Reshaping a minibinder against a mycobacterial STAS domain

The surface covered by this binder was a largely hydrophobic patch on a STAS domain-containing protein from Mycobacteriaceae, formed by helices and their neighboring loops, with a few charged residues around it. The binder, 94 residues long, met it mainly with a strand, a helix and nearby loops. All the structures and binding effects described here came from computer prediction, not from experiments.

Target sequence: MAVVSFTGTLDMRTTPQLMHALDAVIAQQPSAVIADLSSVDFMASAGMTVLITADEKCSAQTRFGVVTPDPITSRPMRLIGLHDFVSMFETLDEAVTALGGDDQPEPDQPSSAAPPPEPAPS

Starting binder: SLPPLKYKAEVYHKDGNSVVDLEIDGYRFIMELPFKGAKVEVFEGPNGIDIIIYDADDPDDYLYFEFDKEDPERKVREYKRLFKVLGDRFRVYQ

Structure prediction before any mutation:
Amino acid sequence: MAVVSFTGTLDMRTTPQLMHALDAVIAQQPSAVIADLSSVDFMASAGMTVLITADEKCSAQTRFGVVTPDPITSRPMRLIGLHDFVSMFETLDEAVTALGGDDQPEPDQPSSAAPPPEPAPS
Amino acid sequence: SLPPLKYKAEVYHKDGNSVVDLEIDGYRFIMELPFKGAKVEVFEGPNGIDIIIYDADDPDDYLYFEFDKEDPERKVREYKRLFKVLGDRFRVYQ
């Protein structure tokens, strides 16, 4: 099981970093991959494209889930119906329990993608 | 420098939902959202445009789209892929 954490803003400037981190862990064929977005403070639609892409790359061999405790990430995902495709969890513990089913140590991929610059979307 | 992206946005009502009809650089995006009244705000910057679509009654329900002047077709392809997954309420033309 691998966990990728991201902090700050998810937009078209920062999503390549998240996608690269997810690709690296998916390539190791773990039992599950978790994208932990609990420290994301804004998400543009480019972030949702990355999550769909990661889910598709996991396919039948790797389970995929996303941690979205903050409405700033969970509301846009639910608004467009992404929760029907991608498993969403309120906490990392819930995601680990649901996707791993095992007692898990700390995430083995703890470093977040590079911190994004502070965008001014308005 | 590159010319500004051309855009047009309209909002109308259908079956208790808002329909956002967004035209950007010759591409047309149709989005049916469960909003009683959708708002669309467009922000023009030096690198492109940002578009926020949100529920007037609950602005925490939002979508945020970005288009780059240098390669607008790249973002259109990304959003086409996203919309294809989401089903018939989200469509892209041209």

Each mutant was built on, and compared with, the best design so far, called the template. Mutations always refer to the binder.

The first mutant combined F43Y, E66M and R81S. F43 had no steady target contact, E66 lay against the target's D11 and M12 and hydrogen bonded to the M12 backbone, and R81 hydrogen bonded to the target's T53. Per the model, the combination probably lowered affinity sharply. Y43 reached P119 in the target's tail and M66 kept the packing, but both hydrogen bonds disappeared. Losing them may have outweighed any relief from removing a negative charge beside D11.

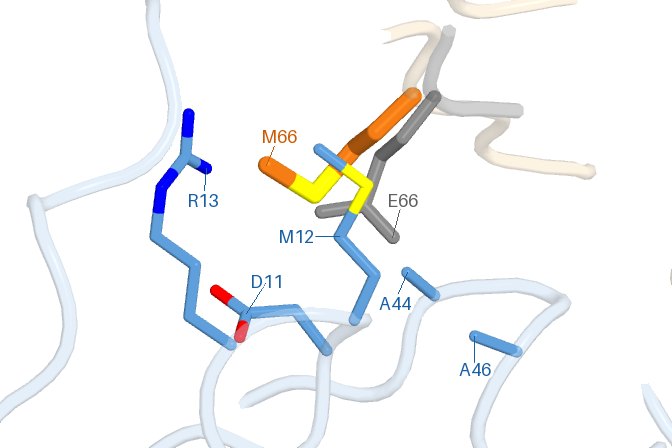
E66M near target D11, M12 and A44, with the old side chain in gray, the new one in orange and target residues in blue. Dashes in these pictures mark polar contacts in a single prediction; the text follows the consensus of the predictions, so the two can differ.

Next came Y64M and E66D. Y64 rested on the target's F42 and A44 while its backbone paired with target S45, and E66 sat by D11 and M12. When the pair was modeled, the complex was strongly destabilized. M64 kept the same contacts, and D66 kept the hydrogen bond but stopped packing on D11 while leaving its charge nearby. Such small differences did not explain the size of the drop.

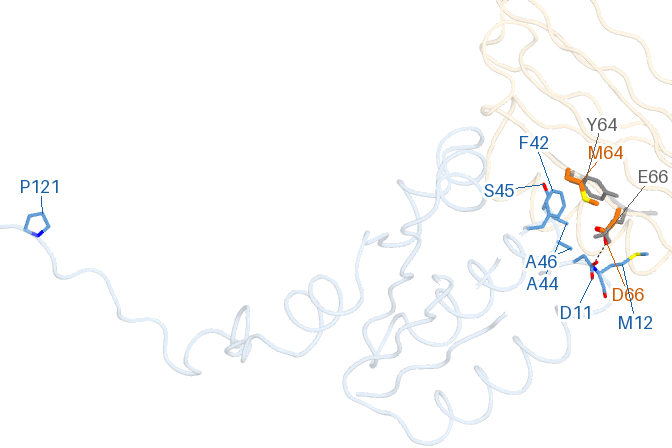
Y64M and E66D beside target D11, M12, F42 and A44.

L33D, D60S and D68K changed a leucine packed on target L79, an aspartate grazing target R75 and another against target M12. Together they were expected to weaken binding greatly. S60 remained peripheral and K68 still met M12, but D33 and its neighbor P34 both lost L79. Putting a charge beside that greasy side chain was a plausible cause.

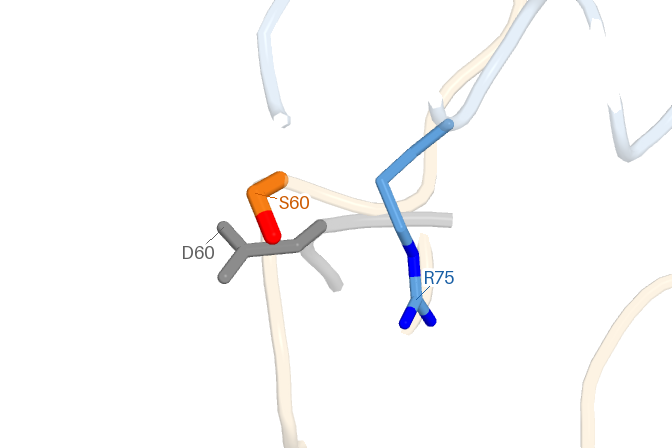
D60S near target R75.

F35L, Y64F and R81K altered the residues touching target L79, the F42 and A44 pair, and T53, respectively. Predicted affinity improved, and this mutant became the template. L35 and F64 preserved the old contacts, while K81 kept the hydrogen bond to T53, packed against it and added a salt bridge to target E56. That charge pair was an attractive explanation, though its effect was never isolated.

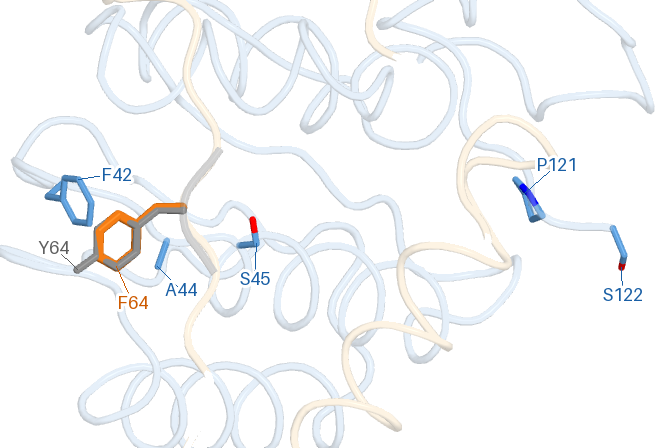
Y64F with target F42, A44 and S45.

L33S, F64L and L82I followed. L33 had started out against target L79, F64 covered F42 and A44, and the binder's L82 packed on target M48. The computed verdict was a large loss. L64 held its contacts, but S33 made no steady ones and I82 only brushed the target. The binder shifted and its Y62 lost its hydrogen bonds, suggesting that weaker hydrophobic packing had unsettled the fit.

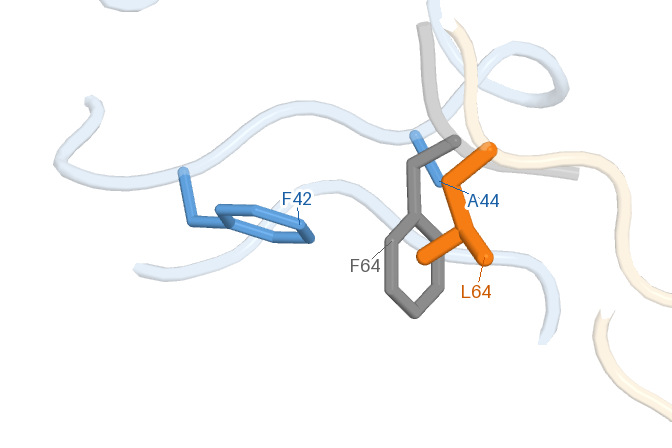
F64L beside target F42 and A44.

F64K, E66Y and L82V replaced the binder's contacts with target F42 and A44, with D11 and M12, and with M48. The predicted outcome was a severe loss of binding. The model could not place the binder with confidence, so new contacts could not be read, although lysine seemed a poor match for a nonpolar spot.

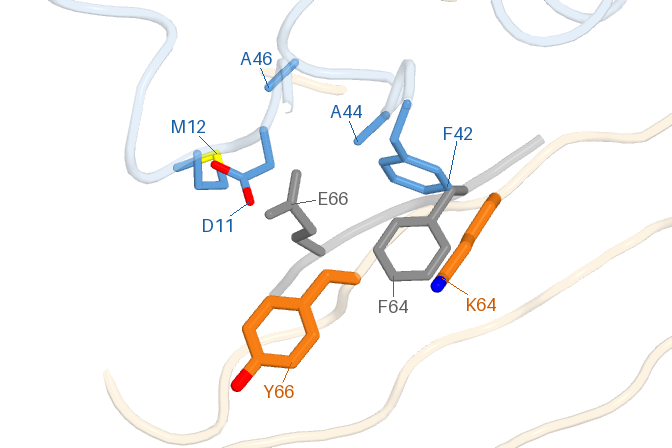
F64K and E66Y near target D11, M12, F42 and A44.

D61E and Y62G changed adjacent residues. D61 formed a salt bridge with target R75, while Y62 packed on target F42, I72 and P76 and hydrogen bonded to the backbones of M43 and I72. According to the model, affinity probably fell steeply. The binder adopted another pose, with both new residues merely skimming target L79. Glycine has no side chain, so its substitution likely removed an anchor.

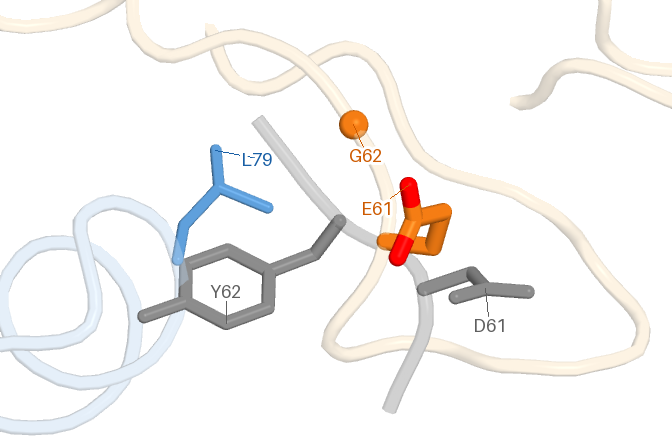
Y62G and D61E near target L79, with the two binders superimposed.

Another mutant carried S1H, D21V and Y62F. Of the old residues, only Y62 touched the target steadily, through its ring and hydrogen bonds. When these mutations were modeled, the complex was destabilized. H1 and V21 stayed off the interface, and F62 still packed on target F42 and I72 but lost P76 and both hydrogen bonds. This pointed to the tyrosine hydroxyl, though the other mutations could have affected the fold.

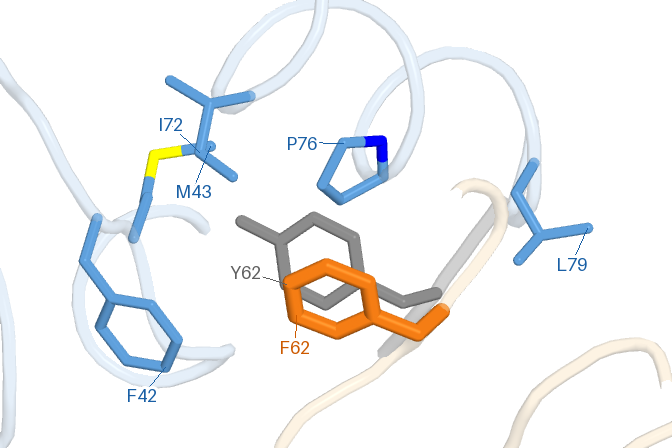
Y62F among target F42, M43, I72 and P76.

L63S, D68Q and K75R came next. L63 nestled against target P76, L79 and I80, whereas D68 and K75 only grazed the region around target M12. The set was expected to weaken binding drastically. No reliable pose emerged, but a small polar serine would plausibly have left that hydrophobic cluster unfilled.

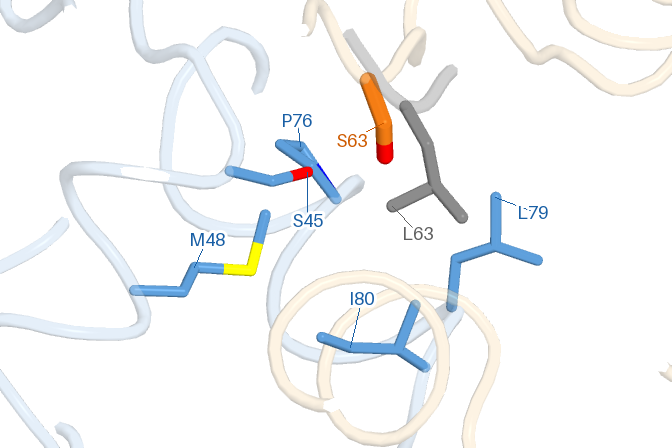
L63S shown in the template's pose, near target P76, L79 and I80.

P34A, D60E and K81E replaced a proline on target L79, an aspartate against target R75 and the lysine engaging target T53 and E56. Predicted affinity declined far below the template's. A34 hardly reached L79, neither glutamate made steady contact, and the binder's Y62 lost its bond to target M43. Reversing the charge opposite E56 may well have turned attraction into repulsion.

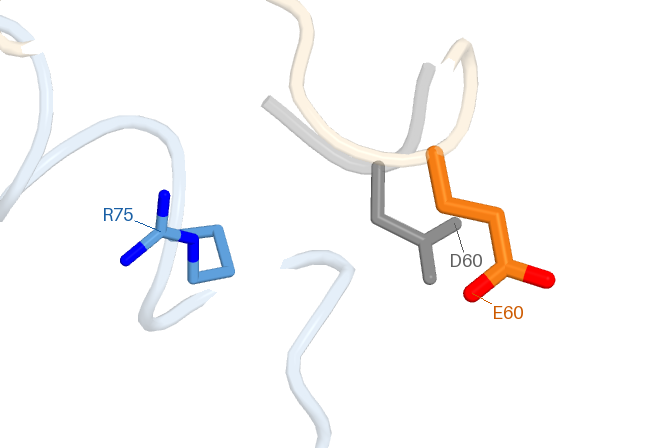
D60E near target R75.

D61S and L82V changed the binder residues that paired with target R75 and packed on target M48. The model's call was a heavy loss of binding. The binder sat differently, and neither replacement touched the target steadily. Serine lacked the charge and valine probably lacked the reach, but their effects could not be separated.

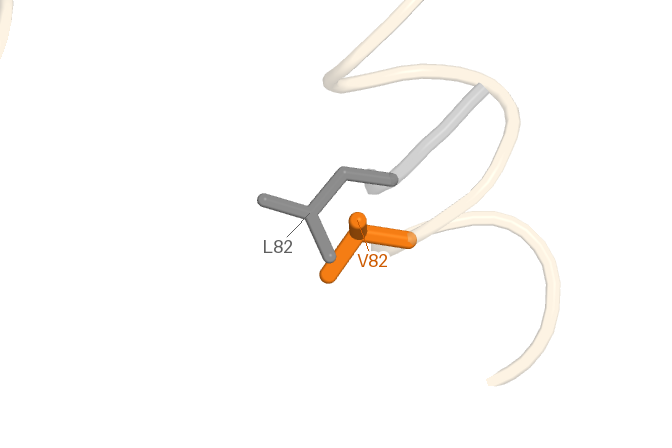
L82V, with the two binders superimposed and no target residue close enough to draw.

L63N, E78L and F90M involved the leucine on target P76, L79 and I80, a glutamate just reaching target T49, and a phenylalanine on I80. The computed outcome was a major loss of binding, with no dependable placement of the binder. As with L63S, a polar side chain facing hydrophobic partners was a likely culprit.

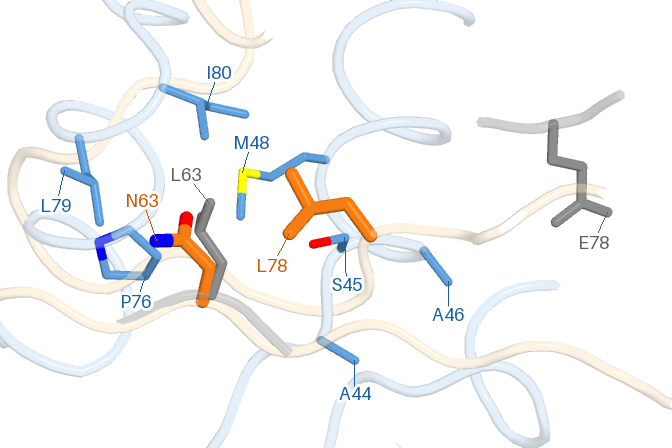
L63N and E78L shown in the template's pose, near target M48, P76, L79 and I80.

F64M, V85L and L86W were tried together. F64 lay on target F42 and A44, V85 on target I52 and F85, and L86 on target I80, L82 and F85. The model indicated that affinity probably dropped. M64 kept its contacts, but L85 lost I52. W86 hydrogen bonded to the I80 backbone yet lost the target's L82 and F85, and the binder's F90 came off I80. The larger side chains may have crowded this corner.

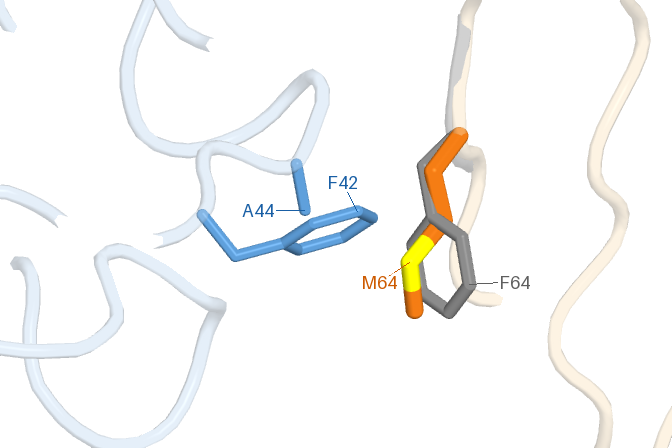
F64M beside target F42 and A44.

P34T and Y62L replaced the proline on target L79 and the tyrosine set among target F42, I72 and P76. In the modeled complex, stability fell markedly. Both new residues made only glancing contacts. Leucine offered neither a flat ring nor a hydroxyl, which could explain its loose fit.

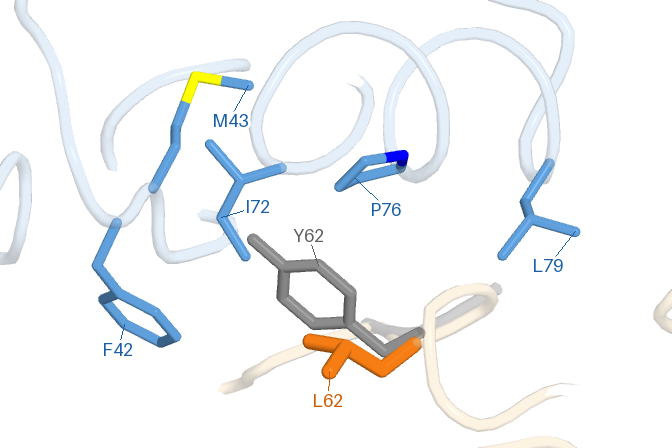
Y62L among target F42, M43, I72 and P76.

I24V and F90Y changed a residue with no steady target contact and the ring packed on target I80. They were expected to improve binding, and the mutant became the template. V24 stayed off the interface, while Y90 kept the packing and added a hydrogen bond to the I80 backbone. The binder's Y79 also gained one to target S45. The new hydroxyl probably helped, though I24V could have contributed indirectly.

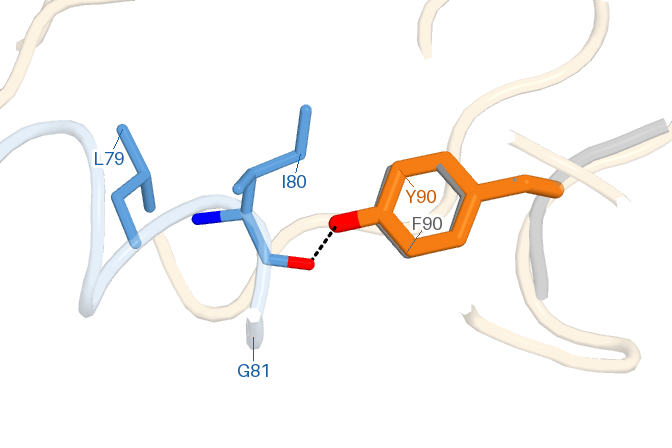
F90Y beside target L79, I80 and G81.

Y62L, F65W and L82F altered the tyrosine by target F42, I72 and P76, a ring on target S45, and the leucine on target M48. Predicted affinity fell well short of the template's. W65 still met S45 and F82 added target I52 and I80, but L62 again made only faint contact. The binder's K75 also left target M12, and K81 lost its bond to T53. The extra bulk apparently could not make up for these losses.

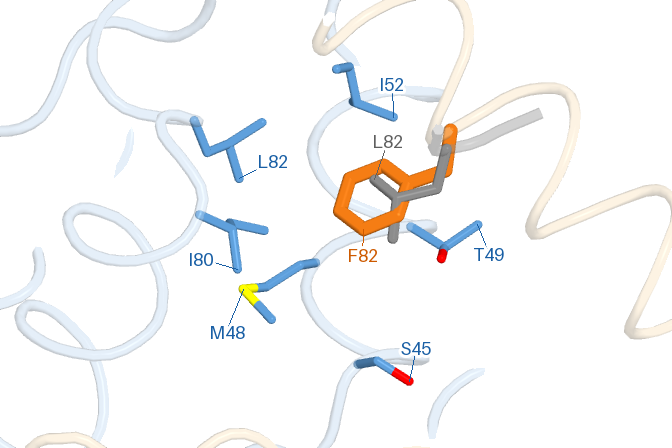
L82F near target M48, I52 and I80.

The best design overall carried I24V, F35L, Y64F, R81K and F90Y. It was predicted to bind better than the starting binder, with a confidently modeled interface.

Final binder: SLPPLKYKAEVYHKDGNSVVDLEVDGYRFIMELPLKGAKVEVFEGPNGIDIIIYDADDPDDYLFFEFDKEDPERKVREYKKLFKVLGDRYRVYQ

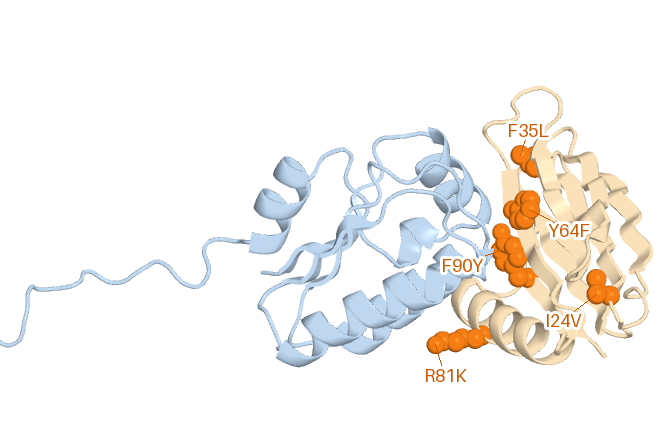
The final complex, with the target in pale blue, the binder in pale orange and mutated side chains as orange spheres.

Because mutations came in groups, the lessons for single positions remained inferences. The predictions favored a hydrophobic center: L63 against target P76, L79 and I80, P34 and L35 on target L79, and L82, V85 and L86 covering target M48, I52 and F85. They also favored an aromatic ring at binder position 64, over target F42 and A44, with its backbone paired to S45.

Around that center, the model preferred tyrosines at binder positions 62 and 90, which could both pack and hydrogen bond to the target's backbone. It also preferred D61 opposite target R75, K81 opposite target E56, and E66 bonded to the backbone of target M12. What fared poorly in the predictions were mutants with polar residues at binder positions 33 or 63, anything tried in place of Y62 or L82, an acid at 81, or extra bulk at 85 and 86.